Designing a nanobody against a Roizmanbacteria protein

The target is the pyridoxamine 5'-phosphate oxidase N-terminal domain-containing protein from Candidatus Roizmanbacteria.

Target sequence: MTLATASSSGTPWASPVYYCMDENNNFYFASSPKSRHMKNIESNNAASFAIFDSTAPEGKGCGVQGMGTVKKLNNLELLIGMKYYISTFLKMKPSMYKEKGFYRLYKLTPVKFYVTDNDSDVDKRIQVKLNA

Starting nanobody, numbered sequentially along the chain: QVQLQESGGGLVQPGGSLRLSCAASGSVSNILYRGWYRQAPGKQREQVATIFVTGDTFYADSVKGRFTISRDNAKNTVYLQMNSLKPEDTAVYYCNAATLVSSSLFYISWGQGTQVTVSS

Modelled complex:
């Protein structure tokens, strides 16, 4: 997932993150507290996101994009979120296993969520209705 | 920081059994979960089994009913009992732990890996 964040002054930043979802379309991701997107989220919790299979044939790509808010999980929420996120550690690069570092687990709650309609004669976005 | 030491790997015939051990030392309080992962040549590392601080367990579908994760808190050790071993179980097995440092801040520790080879 590509996560887009901005500083309090509006400077944008794009960050690739490994993610998982719960049954309510919330996104979980772990990141270092030193990362720019985490510093941005600390001052501005608004984020947008995009998910796209870059290996899909041209004209057959499906994508997801949206916007929402990011929160840092407390200890109880962290334990619950870890149960969703644990399988995502299989996608971590070998270089990440060698780095000493600390992580936080975050939850992105979408406000707006769109899918690419690639069965149409024109490229368009279909808004997915979200609860709350 | 938590230090992890794996043992118990080796060569075994199909249908055989092995027990892997992962001893934890250092700052062993506040461990959220401990688990086993494996990586076969040319494949991505996959989750095998996990035990949470609550005692809840998770198993990959490929090992359910054959593998059992357990813990001995007095020894700060987790075990992976591997029964009915198949050639497809051949991999380097890694243990890991997630350790809470403070509210919402954690780190992941990995062992060095132990080789399991299932061959006739």
């Amino acid at each position: 997932m590509t996560l887009a964040t901005a500083s309090s002054s509006g400077t944008p930043w794009a960050s690739p993150v490994y993610y998982c979802m719960d049954e309510n379309n919330n996104f979980y991701f772990a990141s270092s507290p030193k990362s720019r997107h985490m510093k941005n989220i600390e001052s501005n919790n608004a984020a947008s996101f995009a998910i796209f299979d870059s290996t899909a044939p041209e004209g057959k790509g499906c994508g997801v994009q949206g916007m929402g808010t990011v929160k840092k999980l407390n200890n109880l929420e962290l334990l619950i979120g870890m149960k969703y996120y644990i399988s995502t550690f299989l996608k971590m690069k070998p270089s990440m296993y060698k780095e000493k570092g600390f992580y936080r687990l975050y939850k992105l709650t979408p406000v707006k969520f769109y899918v690419t309609d690639n069965d149409s004669d024109v490229d368009k976005r279909i808004q997915v209705k979200l609860n709350a | 920081q938590v230090q992890l030491q794996e043992s118990g790997g080796g060569l075994v015939q199909p249908g055989g059994s092995l027990r892997l051990s992962c001893a934890a030392s250092g700052s062993v309080s506040n461990i959220l979960y401990r688990g086993w992962y494996r990586q076969a040549p040319g494949k991505q590392r996959e989750q095998v089994a996990t035990i949470f601080v609550t005692g809840d367990t998770f198993y990959a579908d490929s090992v359910k009913g054959r593998f059992t994760i357990s813990r001995d808190n007095a020894k700060n050790t987790v075990y992976l009992q591997m029964n009915s071993l198949k050639p497809e179980d051949t991999a380097v097995y890694y243990c890991n732990a997630a350790t809470l440092v403070s509210s919402s801040l954690f780190y992941i520790s990995w062992g060095q890996g132990t080789q399991v080879t299932v061959s006739s």

All structures and binding outcomes here are computed predictions, not experimental measurements.

Problem 1. Is the starting binder, the first template, improved by Y to F at position 33, R to M at 34 and S to T at 104?

Solution. It appears not; predicted binding worsens. In the template, Y33 lies against target M82, I86 and F89, S104 meets target K72 and N75, and R34 makes no steady contact. The variant cannot be placed reliably, so the cause stays open.

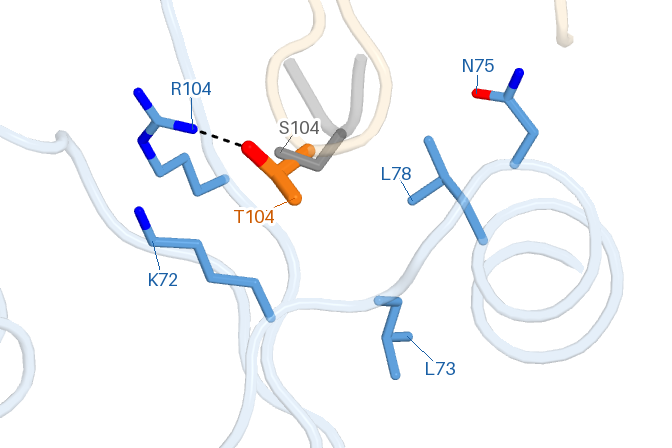
S to T at position 104, old side chain gray and new orange, with target K72, N75 and R104 in blue. Each close-up shows one of several predicted models, with close polar atoms joined by dashes; the discussion ignores those that don't recur across predictions.

Problem 2. Do F to M at position 52, L to E at 105 and F to S at 106 leave binding unchanged?

Solution. No, predicted binding drops sharply, and no dependable pose emerges. Binder F52 rests on target K83 and I86, binder L105 on target P33, F102 and R104, and binder F106 among target L78, M82 and Y103. Charged glutamate and small serine probably suit these largely nonpolar contacts poorly.

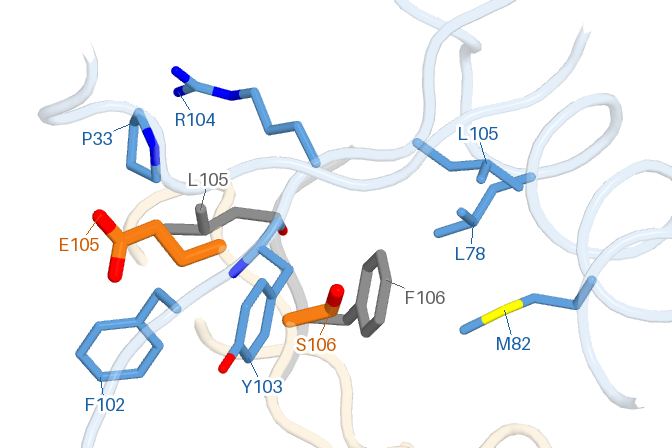
L to E at position 105 and F to S at 106, with target P33, M82 and F102.

Problem 3. Up, down, or flat: binding after L to Q at position 100, V to L at 101 and I to F at 108?

Solution. Far down, the model predicts. Binder L100 grazes target N75 and L78, while binder V101 and I108 meet target F102 and F89, respectively. Larger residues at 101 and 108 may crowd the interface, but the variant's placement is too uncertain to tell.

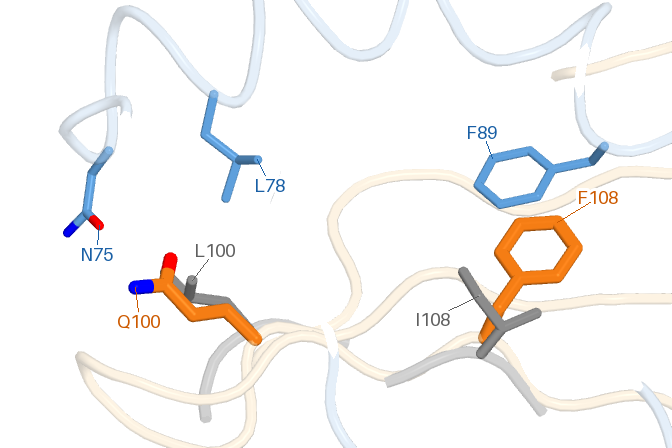
L to Q at position 100 and I to F at 108, with target N75, L78 and F89.

Problem 4. Is the binder improved by L to F at position 32 and F to L at 106?

Solution. It appears not; predicted binding is much worse, with no trustworthy pose. Both original residues touch target L78. Exchanging ring and branched chain keeps them hydrophobic, which suggests that shape also matters here.

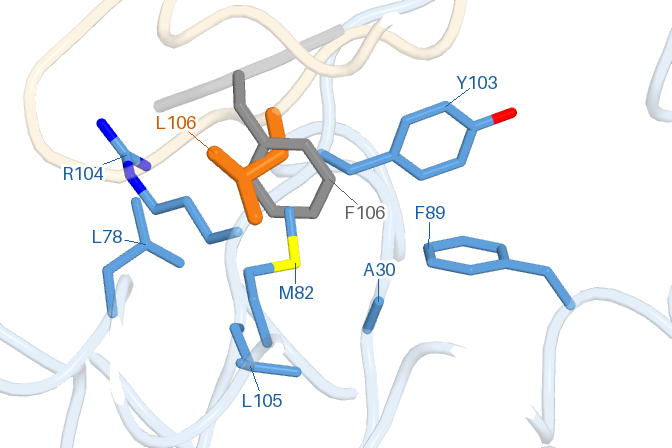
F to L at position 106, with target L78, M82 and Y103.

Problem 5. Does D to E at position 56 leave binding unchanged?

Solution. Yes, predicted binding is about the same, and the template stays. The longer acid preserves the salt bridge to target K83, although binder Y37 loses its hydrogen bond to the backbone of target I86.

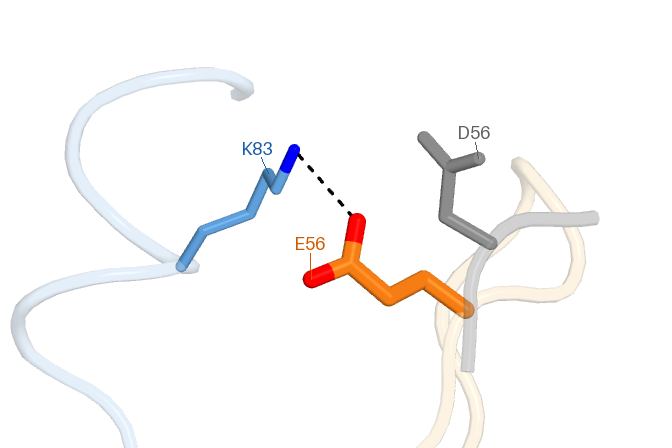
D to E at position 56, with target K83.

Problem 6. Up, down, or flat: binding after F to L at position 52, T to I at 57 and S to G at 103?

Solution. Up, in the prediction, and this becomes the template. Binder L52 still meets target K83 and I86, position 57 makes no steady contact, and binder G103 only brushes the surface. Elsewhere, binder F58 gains target I86 and S87, and binder S104 gains target L73. This new packing may outweigh hydrogen bonds lost at binder Y37 and S104, but no single substitution can be credited.

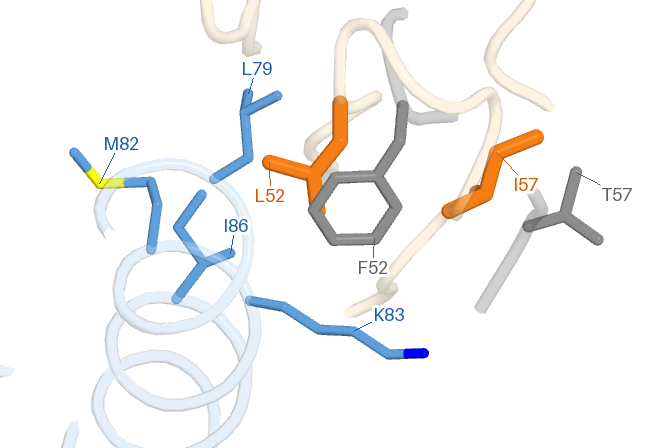
F to L at position 52 and T to I at 57, with target K83 and I86.

Problem 7. Is the binder improved by L to T at position 105?

Solution. It appears not; predicted binding falls steeply, leaving no reliable pose. Leucine nestles against target P33, F102 and R104, and threonine is probably too short and polar to cover that patch.

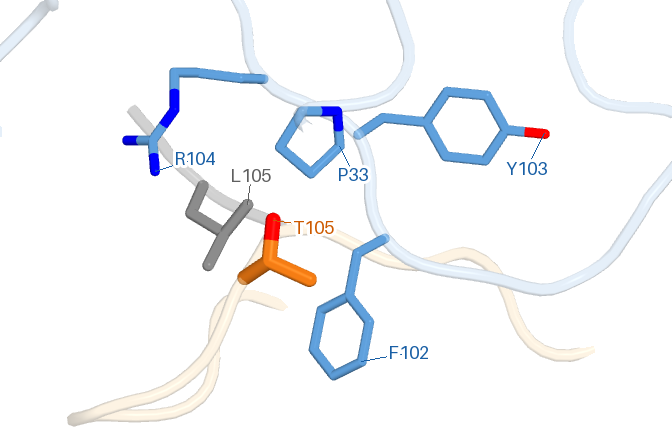
L to T at position 105, with target P33, F102 and R104.

Problem 8. Do L to T at position 52 and F to Y at 106 leave binding unchanged?

Solution. No, modelled binding goes far down. Binder L52 contacts target K83 and I86, and binder F106 contacts target M82 and Y103. Both replacements bring a hydroxyl into a packed site, but without a credible pose this trial cannot separate their effects.

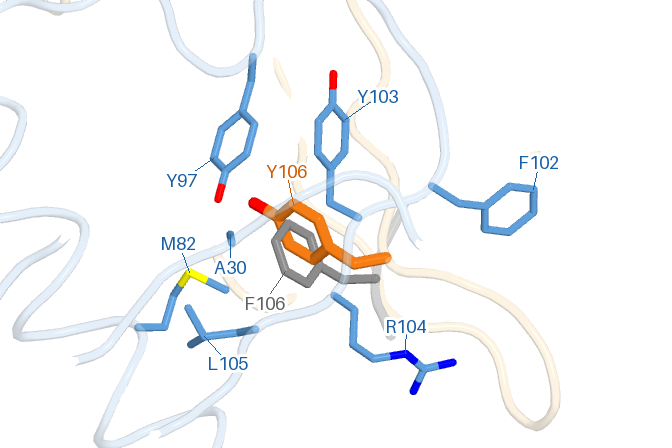
F to Y at position 106, with target M82, Y103 and R104.

Problem 9. Up, down, or flat: binding after F to Y at position 58, S to Q at 104 and L to I at 105?

Solution. Down, as computed. Positions 58 and 105 keep their partners. The template's S104 makes backbone hydrogen bonds with target L73 and L105 and also bonds to target R104; glutamine trades these for a bond to target N75. That exchange is a plausible cause.

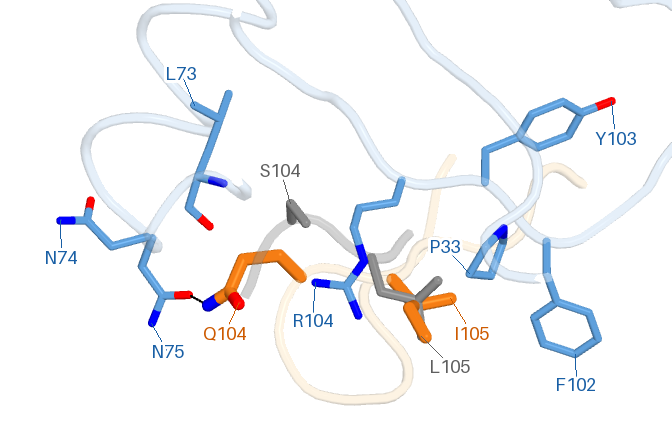
S to Q at position 104 and L to I at 105, with target L73, N75 and F102.

Problem 10. Is the binder improved by Y to W at position 59, S to T at 102 and F to L at 106?

Solution. It appears not; predicted binding worsens greatly, and the pose is unresolved. Binder Y59 and S102 only skim the target, whereas F106 is well embedded. As in trial 4, losing its ring is suspect, though not tested alone.

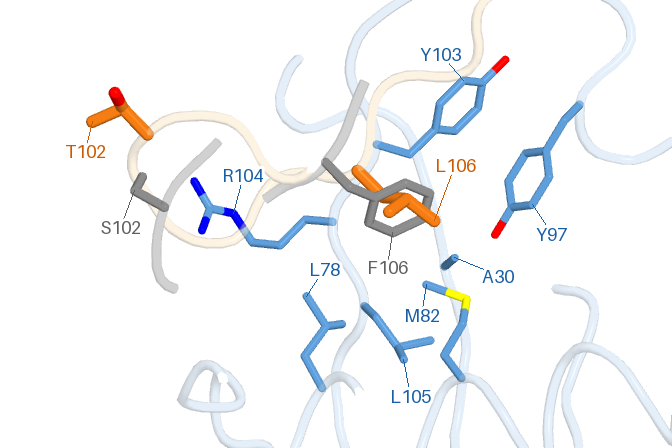
S to T at position 102 and F to L at 106, with target M82, Y103 and R104.

Problem 11. Do R to M at position 34 and D to E at 56 leave binding unchanged?

Solution. No, predicted binding goes up, and both enter the template. Binder E56 keeps the salt bridge to target K83, and position 34 still has no steady contact. Binder L32 gains target M82, and binder V53 gains target L79. Since glutamate alone is neutral on an earlier template, methionine may help indirectly by settling nearby loops.

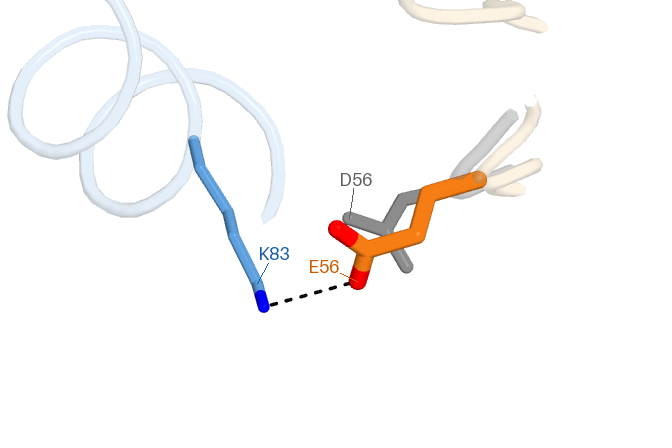
D to E at position 56, with target K83.

Problem 12. Up, down, or flat: binding after F to Y at position 106?

Solution. Up, by prediction, and tyrosine joins the template. It keeps packing against target L78, M82, Y103 and R104, and keeps the backbone bond to target Y103, but leaves target Y97 and L105. Among other shifts, binder Q44 gains a hydrogen bond to target S95. Local contacts do not explain the gain. The result suggests that trial 8 suffers from threonine at 52, although the templates differ.

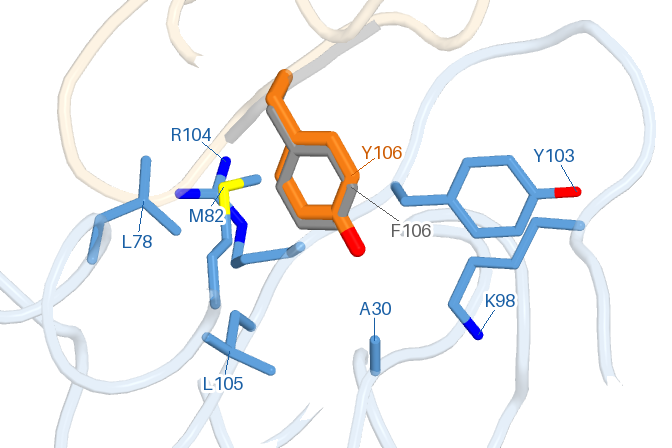
F to Y at position 106, with target L78, M82 and Y103.

Problem 13. Is the binder improved by Y to L at position 107?

Solution. It appears not; computed binding is far weaker. Tyrosine spans target K100, G101 and F102, while leucine no longer reaches K100. Framework hydrogen bonds to target P94 and S95 also disappear. The broad ring may brace the binder against this loop.

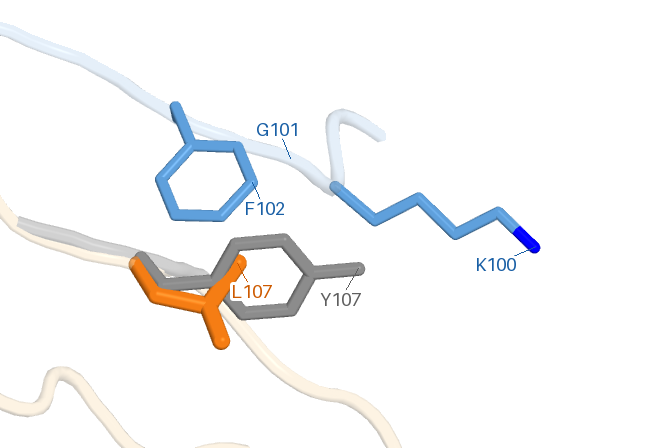
Y to L at position 107, with target K100, G101 and F102.

Problem 14. Do S to I at position 104 and Y to S at 106 leave binding unchanged?

Solution. No, predicted binding plunges, with no convincing placement. Isoleucine may disrupt serine's hydrogen bonds to target L73, R104 and L105, while serine at 106 removes the ring lying against target L78 and M82. Either could contribute.

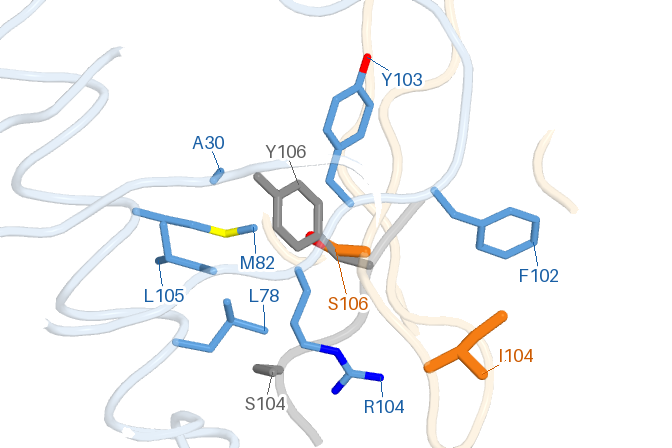
S to I at position 104 and Y to S at 106, with target L78, M82 and R104.

Problem 15. Up, down, or flat: binding after E to W at position 56?

Solution. Far down, in the model. Tryptophan touches target K83, I86 and S87 but gives up the salt bridge to K83, and framework bonds to target P94 and S95 vanish. Added bulk apparently cannot replace the charge pairing.

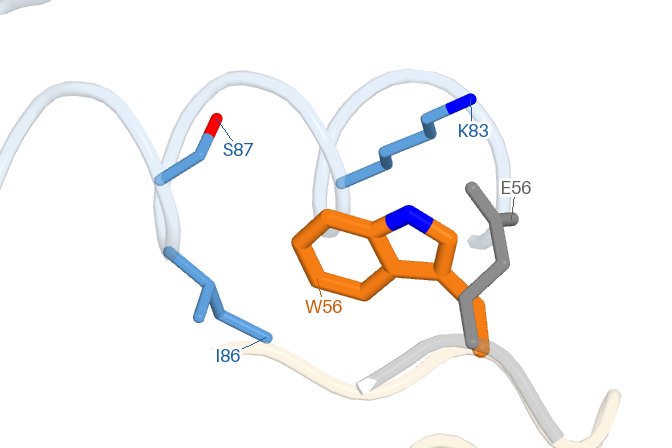
E to W at position 56, with target K83, I86 and S87.

Problem 16. Is the binder improved by F to Y at position 58, Y to N at 59 and S to T at 104?

Solution. It appears not; predicted binding worsens. Positions 58 and 59 lose touch with target L90. Threonine still bonds to target L73 but lacks serine's bonds to target R104 and L105. Its extra methyl may fit poorly, though the substitutions are not separated.

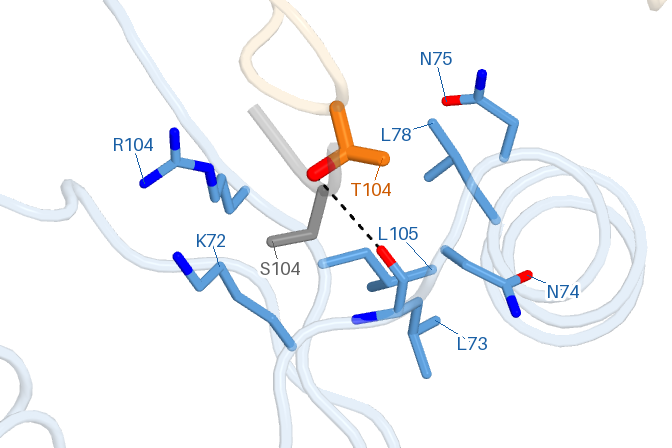
S to T at position 104, with target L73, N75, R104 and L105.

The best design comes from trial 12 and carries the substitutions of trials 6, 11 and 12. It is predicted to bind far better than the start, with moderate confidence in its modelled interface.

Final sequence: QVQLQESGGGLVQPGGSLRLSCAASGSVSNILYMGWYRQAPGKQREQVATILVTGEIFYADSVKGRFTISRDNAKNTVYLQMNSLKPEDTAVYYCNAATLVSGSLYYISWGQGTQVTVSS

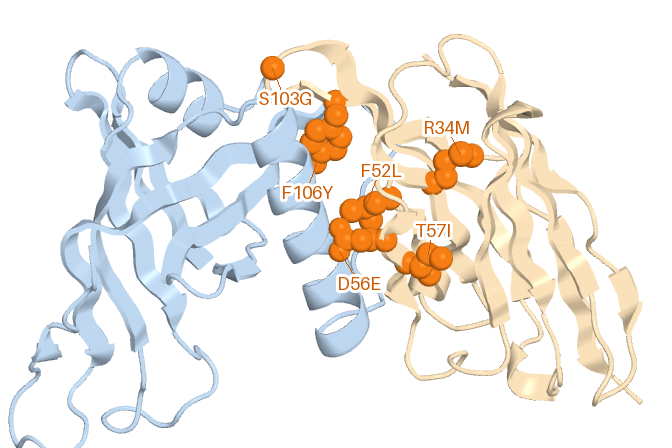
The final complex, target pale blue and binder pale orange, with side chains that differ from the start as orange spheres.

The predictions favor a binder whose CDR3 loop fits closely along target residues 100 to 105. Single substitutions support leucine at binder position 105 and tyrosine at both 106 and 107. Small serine at binder position 104 also seems preferred, since it allows backbone pairing and every combination that enlarges it fares worse.

Along the target helix bearing M82, K83 and I86, the predictions favor an acid at binder position 56 facing the lysine. Hydrophobic or aromatic binder residues at 32, 33, 52 and 58 supply the surrounding packing, and framework Q44 and Q47 add hydrogen bonds to target S95 and P94. In the binder, avoid a polar residue at 105, loss of the ring at 106 or 107, and bulk in place of charge at 56.